# Shaping a minibinder against a NadR/Ttd14 AAA domain

A tyrosine lies at the heart of this binding site, beside a tryptophan on a helix that also offers isoleucine, cysteine and leucine. The target is a NadR/Ttd14 AAA domain-containing protein from Actinomycetota, possibly a single domain of it.

Target sequence: MPGPVKRICLLGGESTGKTTLARALAAAYGTVWNPEYGRAYTEIGRDPEVPWTSAEFTHIARIQCWYEDCLAESAHKVLFCDTDAFTTKLFHQVYLGSPTNAFDDFAGRNYDLFLVCGLDVPWRHDGIREFDDQREWMHERYLERARASGSPWVELEGSHESRLLASRRAVDRFLVGS

Starting binder, 65 residues in three helices: DDKEEARKLLEESKKVAKELTKNASEELQEKANELLYKLAAVNKKVVVEGSEKELEELIQIYREV

Predicted starting complex, target first:
């Protein structure tokens, strides 16, 4: 009897190749992936000079979780999730500087496996990142998330090909043991 | 109105999600992503410019779909 769809969460900062990896994994396993809605929300015309609001972050988290659930209803064996609502909660803290319980419905969601994209991919001046220490701070938060989850996890390092190979090993091992 | 457009996009996104899980393809995955961009555009107006009541109504739509 096939079990419920397993949800595999990719964590990582901008420019770590996370989305490229999610797409490649979905293709390798003949399944689908849930895109990072926060990227769409930002790219569609958010003025970078306009301050973020709490409502915007809660909206992003809500859609991320909602579409993840839509895909999980029918995904084949596994679903690859390009980020989670916990990450959105971290961005709320970074941009608004205050804790909130507005994410209580979303941020406690767990996943069956975490793939944490490491920082050793060269960071480039793509015009987006203002702080290298923010990138490192976020990465530590992703590792803490994975460690505290109680789920299996791996940190991915090296080239895209190395990360894809390590990811497939972790996913295959998890699927065999479940 | 913007809330009804959001509902239509959510319903369409859910339909594409179901089709994706039956017939995964790059074309359908691109369609799903395109719909999320449209959804972002519509919801951004309500989320940024709307009243508290309008936001609550939008949240209720998410729960219904």

That tyrosine, target Y67, initially meets both the first and second binder helices. The second helix continues past target Y37, while the third lies near target R62. Every structure and outcome here comes from computational prediction rather than measurement. Edits always refer to the binder, and each design is compared with the running best, initially the starting binder.

## 1. V65L

V65L leaves the prediction essentially unchanged. Valine at the binder's C-terminus only grazes target W66, whereas the longer leucine rests against it. A contact from a chain end may be too mobile to add much, and the starting binder remains the running best.

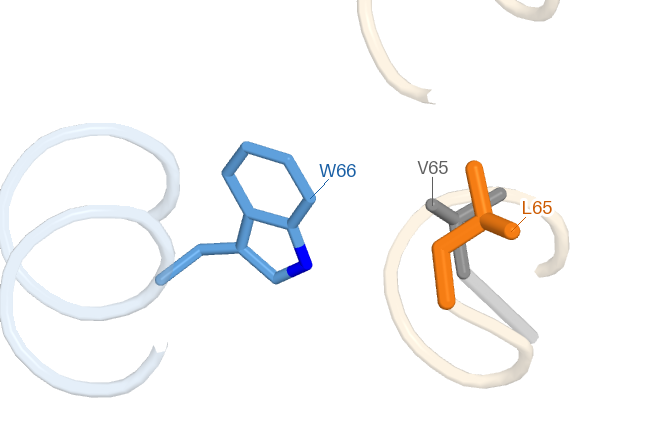
V65L beside target W66, with the old side chain gray, the new one orange and the target blue. Each close-up shows one of several predicted models, with close polar atoms joined by dashes; the text follows the consensus of the predictions, so the two can differ.

## 2. A24Y+A40D

With A24Y+A40D, the modelled interface deteriorates sharply. No reliable placement emerges, so only the old contacts guide us. Binder A24, in a loop, touches target T31, while binder A40, on helix 2, nestles among target Y37, Y41 and I44. Burying a charged aspartate there is plausibly costly, though the bulky loop tyrosine may contribute. Neither edit is kept.

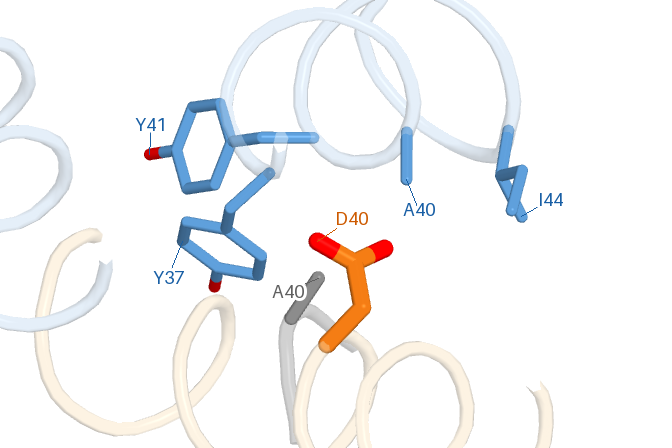
A40D among target Y37, A40, Y41 and I44.

## 3. L36F

L36F comes out ahead in the prediction. On helix 2, leucine touches target P35, Y37 and Y67; phenylalanine keeps these neighbours and adds target E36 and I63. The backbone of binder A17 also gains a hydrogen bond to target Y67. The broader, flat ring probably fills this largely nonpolar space more completely. This design becomes the running best.

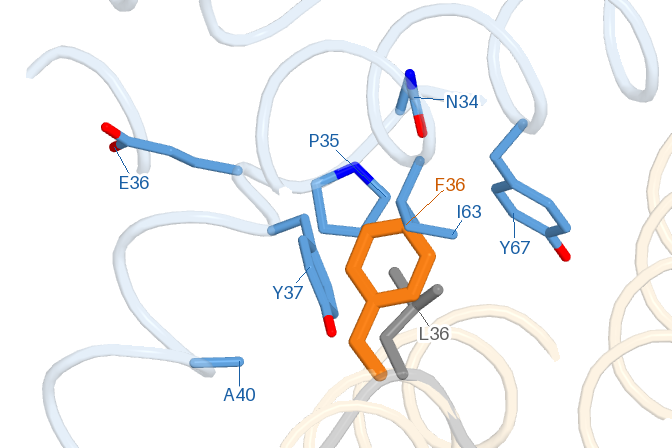
L36F with target P35, E36, Y37, I63 and Y67.

## 4. L20V+A32Q+A40E

L20V+A32Q+A40E is expected to hurt badly, and the binder cannot be placed with any certainty. Beforehand, binder L20 meets target V32, binder A32 meets target Y67, and binder A40 lies against target Y37, Y41 and I44. An acid at binder position 40 is again suspect, but shortening the leucine or crowding target Y67 could also matter. The edits are dropped.

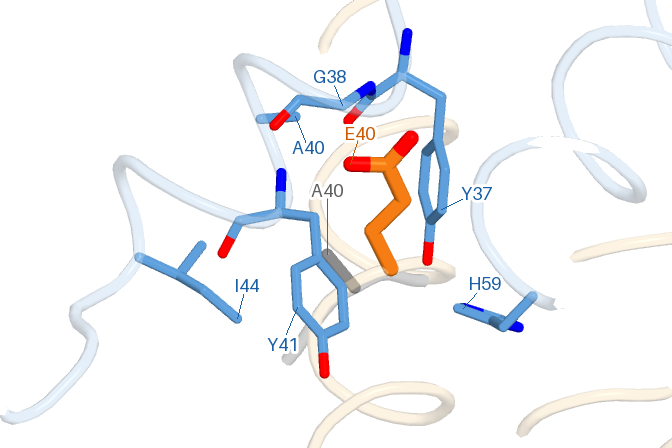
A40E, laid onto the earlier design's pose, near target Y37, Y41, I44 and H59.

## 5. L10F+S13W+N33W

L10F+S13W+N33W falls far behind in the prediction. On helix 1, binder positions 10 and 13 both leave target W66: the phenylalanine meets target Y67, and the tryptophan meets target Y67 and L71. On helix 2, binder W33 extends beyond the asparagine's partner, target P35, to target T19, R23 and W33. The binder shifts, and its A17 loses target Y67. Together the large rings seem to displace existing packing, and none is retained.

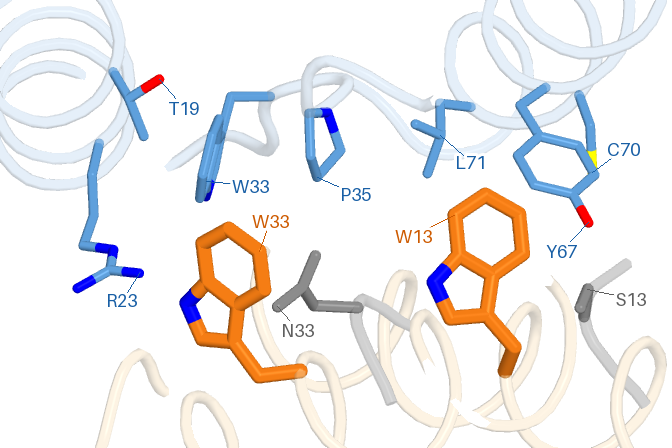
S13W and N33W with target R23, W33, P35, Y67 and L71.

## 6. S13Y+L39Y

The modelled interface deteriorates greatly with S13Y+L39Y. Binder L39 hardly reaches target Y37, whereas tyrosine contacts target Y37, I63 and Y67. However, binder position 13 trades target W66 for C70 and loses its backbone hydrogen bond to target Y67, while binder A17 separates from target Y67 and C70. A large residue replacing the serine may prop helix 1 away. Both edits are discarded.

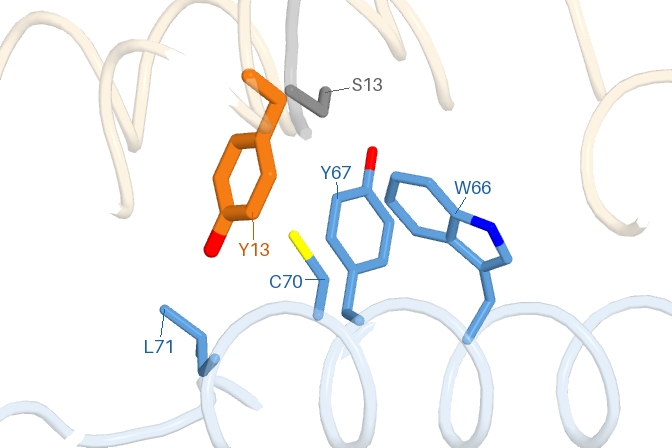
S13Y beside target W66, Y67, C70 and L71.

## 7. I59Y

I59Y comes out behind in the prediction and is not kept. Either side chain reaches from helix 3 to target R62, so the ring finds no new partner. Binder A17 and A40 lose their backbone hydrogen bonds to the target, and binder R63 approaches target R62. The lost bonds and the repulsion between arginines could explain the cost in this setting.

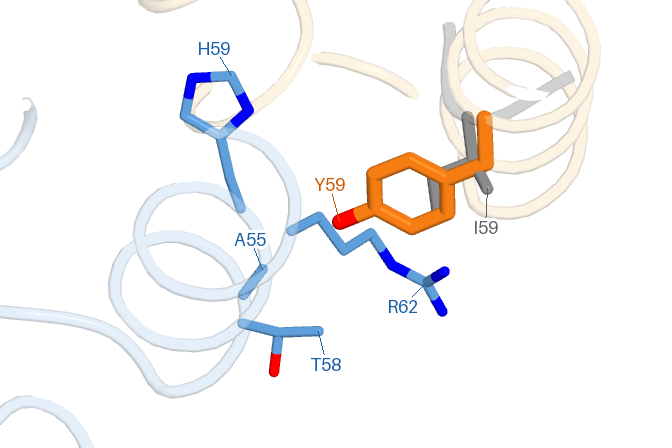
I59Y near target A55, T58, H59 and R62.

## 8. L10M+K14Y+F36W

L10M+K14Y+F36W is expected to hurt considerably. Methionine preserves the leucine's contact with target W66. Binder Y14 gives up that tryptophan but hydrogen-bonds to target E73, which also forms a salt bridge with binder K18. Binder W36, despite its size, loses the phenylalanine's contacts with target E36 and I63. New polar contacts apparently cannot offset the disturbed packing, and the running best stands.

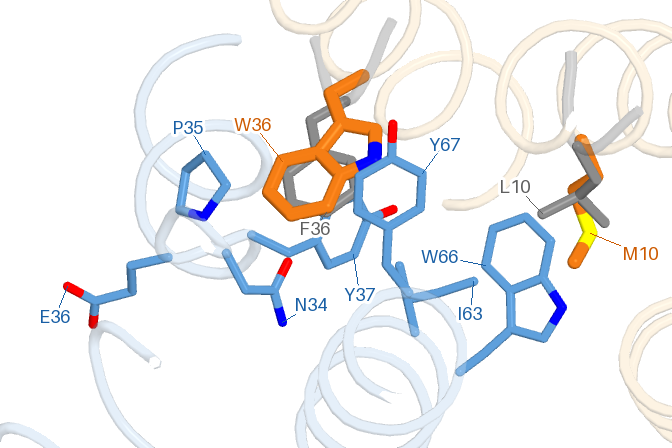
F36W and L10M with target P35, Y37, I63, W66 and Y67.

## 9. A32H+A41G

A32H+A41G lands far behind in the prediction. Histidine adds target P35 to the alanine's contact with target Y67, but binder K14 loses target W66 and C70. Binder position 41 only skims target I44 either way. Histidine may crowd the central tyrosine, and flexible glycine may destabilize helix 2; this design cannot separate the effects. Both alanines stay.

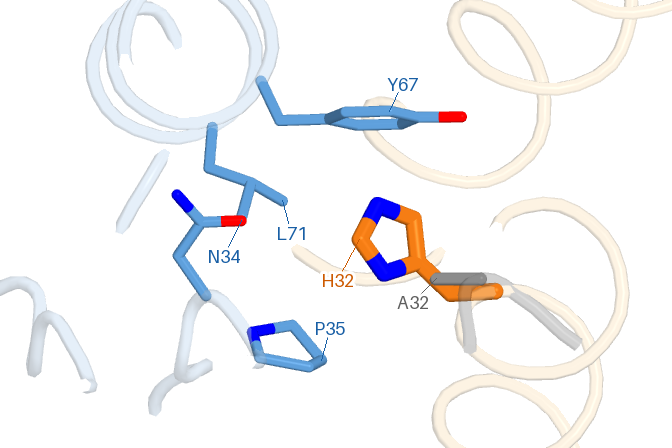
A32H beside target N34, P35, Y67 and L71.

## 10. Q29G

With Q29G, the modelled interface deteriorates. Glutamine, early in helix 2, lies against target W33 and hydrogen-bonds to its backbone; glycine makes no lasting contact. Binder S13 and A17 also lose their backbone hydrogen bonds to target Y67, suggesting that glutamine helps position the neighbouring helix, although glycine's poor helix propensity may matter too. Glutamine is retained.

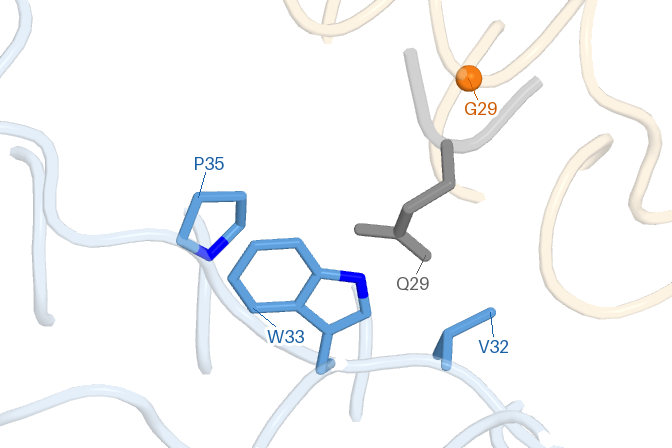
Q29G near target V32, W33 and P35.

## 11. Q29M+I59W

Q29M+I59W is expected to hurt severely. Methionine touches target W33 and P35 but lacks the amide that bonded to the target backbone. Tryptophan, like the isoleucine before it, meets only target R62. Meanwhile binder A32 loses target Y67, and binder F36 loses target E36 and I63. These peripheral edits seem to loosen the centre, and are set aside.

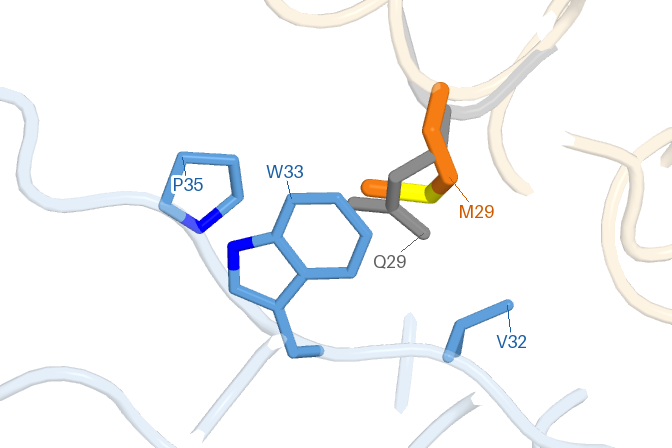
Q29M beside target V32, W33 and P35.

## 12. A17L+E30Y+I59W

The prediction puts A17L+E30Y+I59W behind the running best. On helix 1, leucine loses the alanine's contact with target C70 and its backbone hydrogen bond to target Y67, while nearby binder S13 loses target W66 and Y67. Binder Y30 forfeits the glutamate's salt bridge to target R23 and finds no steady replacement. Binder W59 adds target F106, apparently too little compensation. Nothing carries forward.

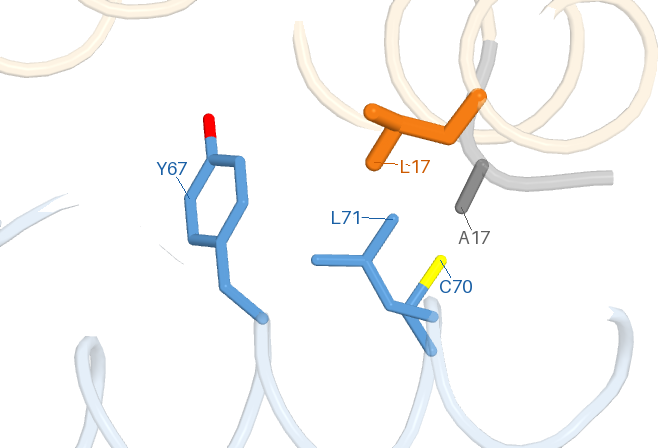
A17L with target Y67, C70 and L71.

## 13. K18R+Y37R+Y62L

K18R+Y37R+Y62L comes out about level in the prediction. Binder position 18 scarcely reaches target S74 either way. Binder R37 loses the tyrosine's hydrogen bond to target E43 but adds target I44. On helix 3, binder L62 meets target I63 and W66 as well as R62. Gains and losses may cancel, and the running best is unchanged.

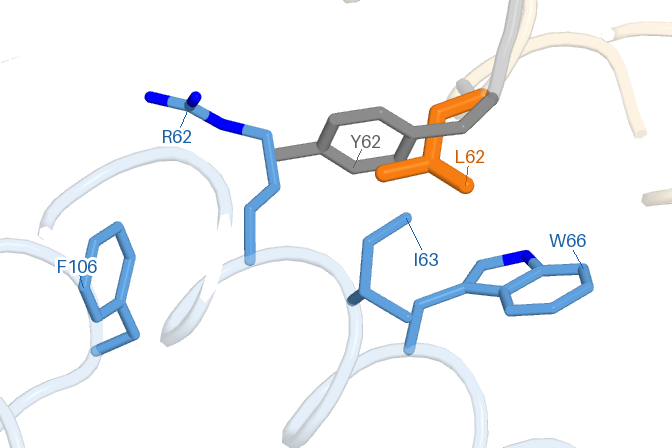
Y62L near target R62, I63, W66 and F106.

## 14. L10F+L39T+Y62F

L10F+L39T+Y62F is expected to hurt and is not adopted. Binder position 10 switches from target W66 to I63, and binder V65 also loses target W66. Binder T39 moves against target Y37, while binder F62 adds target I63 and W66. Rearrangement around the tryptophan, or a polar threonine less suited to a helix, may outweigh the added packing.

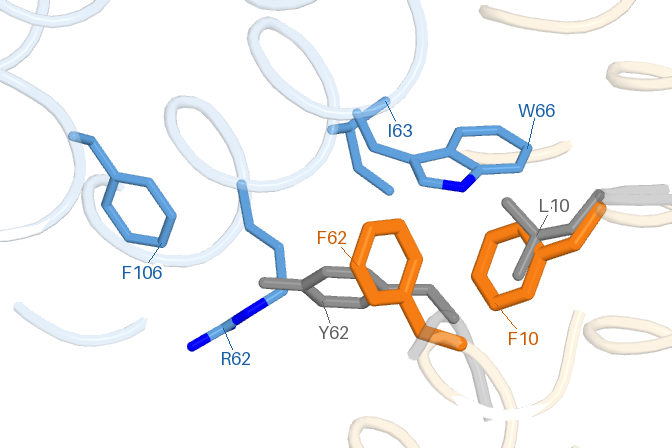
Y62F and L10F with target R62, I63, W66 and F106.

## 15. L39V+N43R

Under L39V+N43R, the modelled interface deteriorates steeply. Both edits lie on helix 2: valine sits closer to target Y37 than leucine does, and arginine keeps the asparagine's contact with target H59. Binder A40 loses its backbone hydrogen bond to target Y37, and binder R63 nears the like-charged target R62. The long arginine may fit poorly, but the contacts do not clearly explain so large a loss. Neither edit survives.

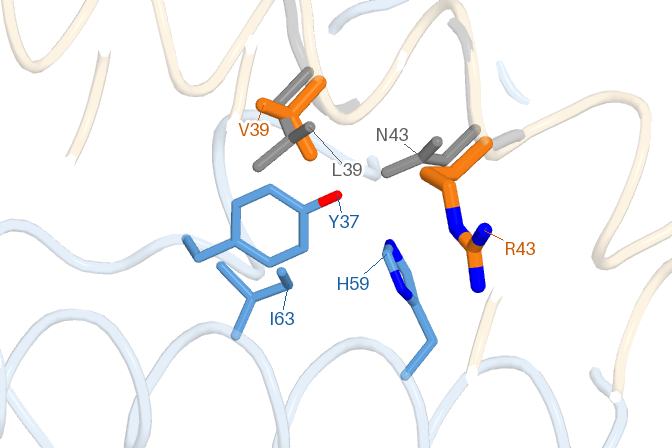
N43R and L39V beside target Y37, H59 and I63.

## 16. N33E+Y62F

N33E+Y62F is expected to help. Glutamate on helix 2 adds target W33 to the asparagine's contact with target P35. On helix 3, phenylalanine reaches target R62, I63 and W66, where tyrosine meets only the arginine. Binder V47 also gains a backbone hydrogen bond to target T53. Broader packing at both sites is a plausible cause, though neither edit is tested alone. Both enter the running best.

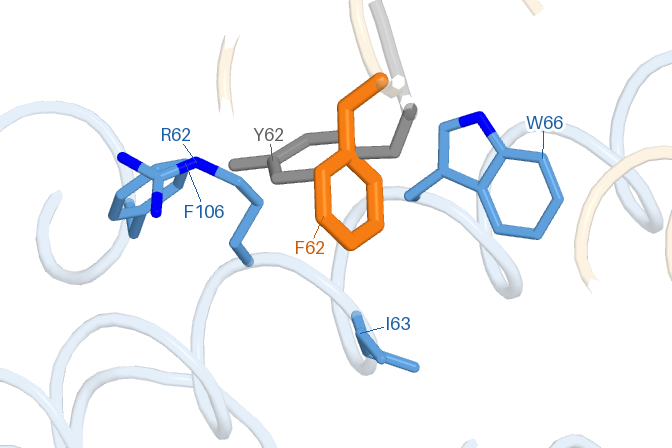
Y62F among target R62, I63, W66 and F106.

## 17. A24Q+I59Y+F62Y

With A24Q+I59Y+F62Y, the modelled interface improves. Where the loop alanine merely brushes the target, glutamine contacts target A27 and G30 and hydrogen-bonds to the backbone of target T31. Binder Y59 keeps target R62, adds target I63 and W66, and hydrogen-bonds to target H59. The restored binder Y62 holds target I63 and W66 but leaves the arginine.

The binder also shifts: its L10 moves from target W66 to Y67, and its K14 reaches target E73. I59Y alone is unfavourable in design 7, so its value may depend on this new placement, or the accompanying edits may supply the gain. All three edits carry forward.

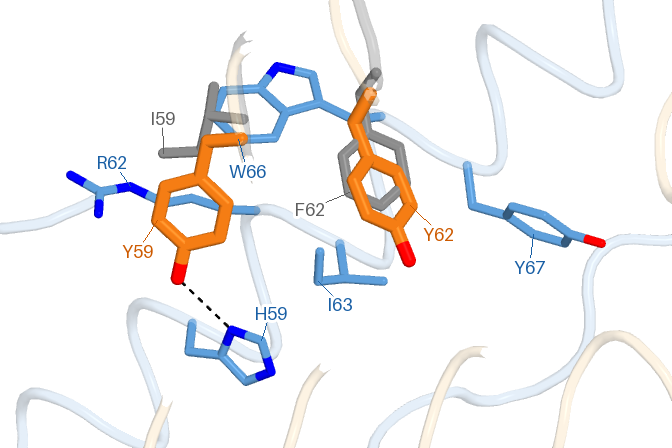
F62Y and I59Y, with the old binder laid onto the new pose, near target H59, R62, I63 and W66.

## 18. E26N+Y37R

E26N+Y37R comes out far behind in the prediction. At the start of helix 2, neutral asparagine loses the glutamate's salt bridge to target R23. Binder R37 still touches target A40 and I44 but lacks the tyrosine's hydrogen bond to target E43, and helix 1 slips back toward its earlier contacts. Since Y37R is tolerated in design 13, the lost salt bridge is a reasonable suspect, although the background differs. Both edits are rejected.

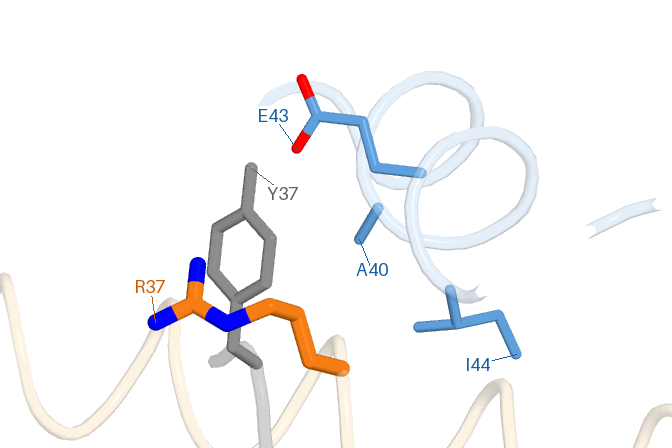
Y37R beside target A40, E43 and I44.

## What this target wants

The overall best is design 17, far ahead of the start in the prediction. Its net edits are A24Q+N33E+L36F+I59Y.

Final sequence: DDKEEARKLLEESKKVAKELTKNQSEELQEKAEELFYKLAAVNKKVVVEGSEKELEELYQIYREV

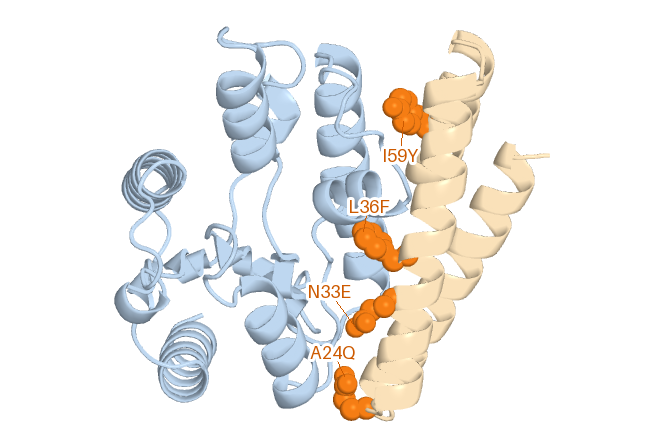
The final complex, with the target pale blue, the binder pale orange and side chains that differ from the start as orange spheres.

The predictions favor phenylalanine at binder position 36, lying among target P35, Y37 and Y67; this is the only gain traced to a single edit. They also favor aromatic rings at binder positions 59 and 62 against target I63 and W66, although tyrosine at 59 appears in an improved design only alongside other edits.

Around this core, the favored design uses polar side chains. Binder Q24 hydrogen-bonds to target T31, binder Q29 to target W33, binder Y37 to target E43, and binder N43 to target Y37. Binder E26 and E33 form salt bridges with target R23, as binder K14 does with target E73.

Where the helices approach the target closely, the predictions favor keeping binder S13, A17, A32 and A40 small, though this evidence comes from combined edits. They argue against bulk at those positions, an acid at binder position 40, removing the amide of binder Q29, and gaining peripheral contacts at the expense of the fit around target Y67.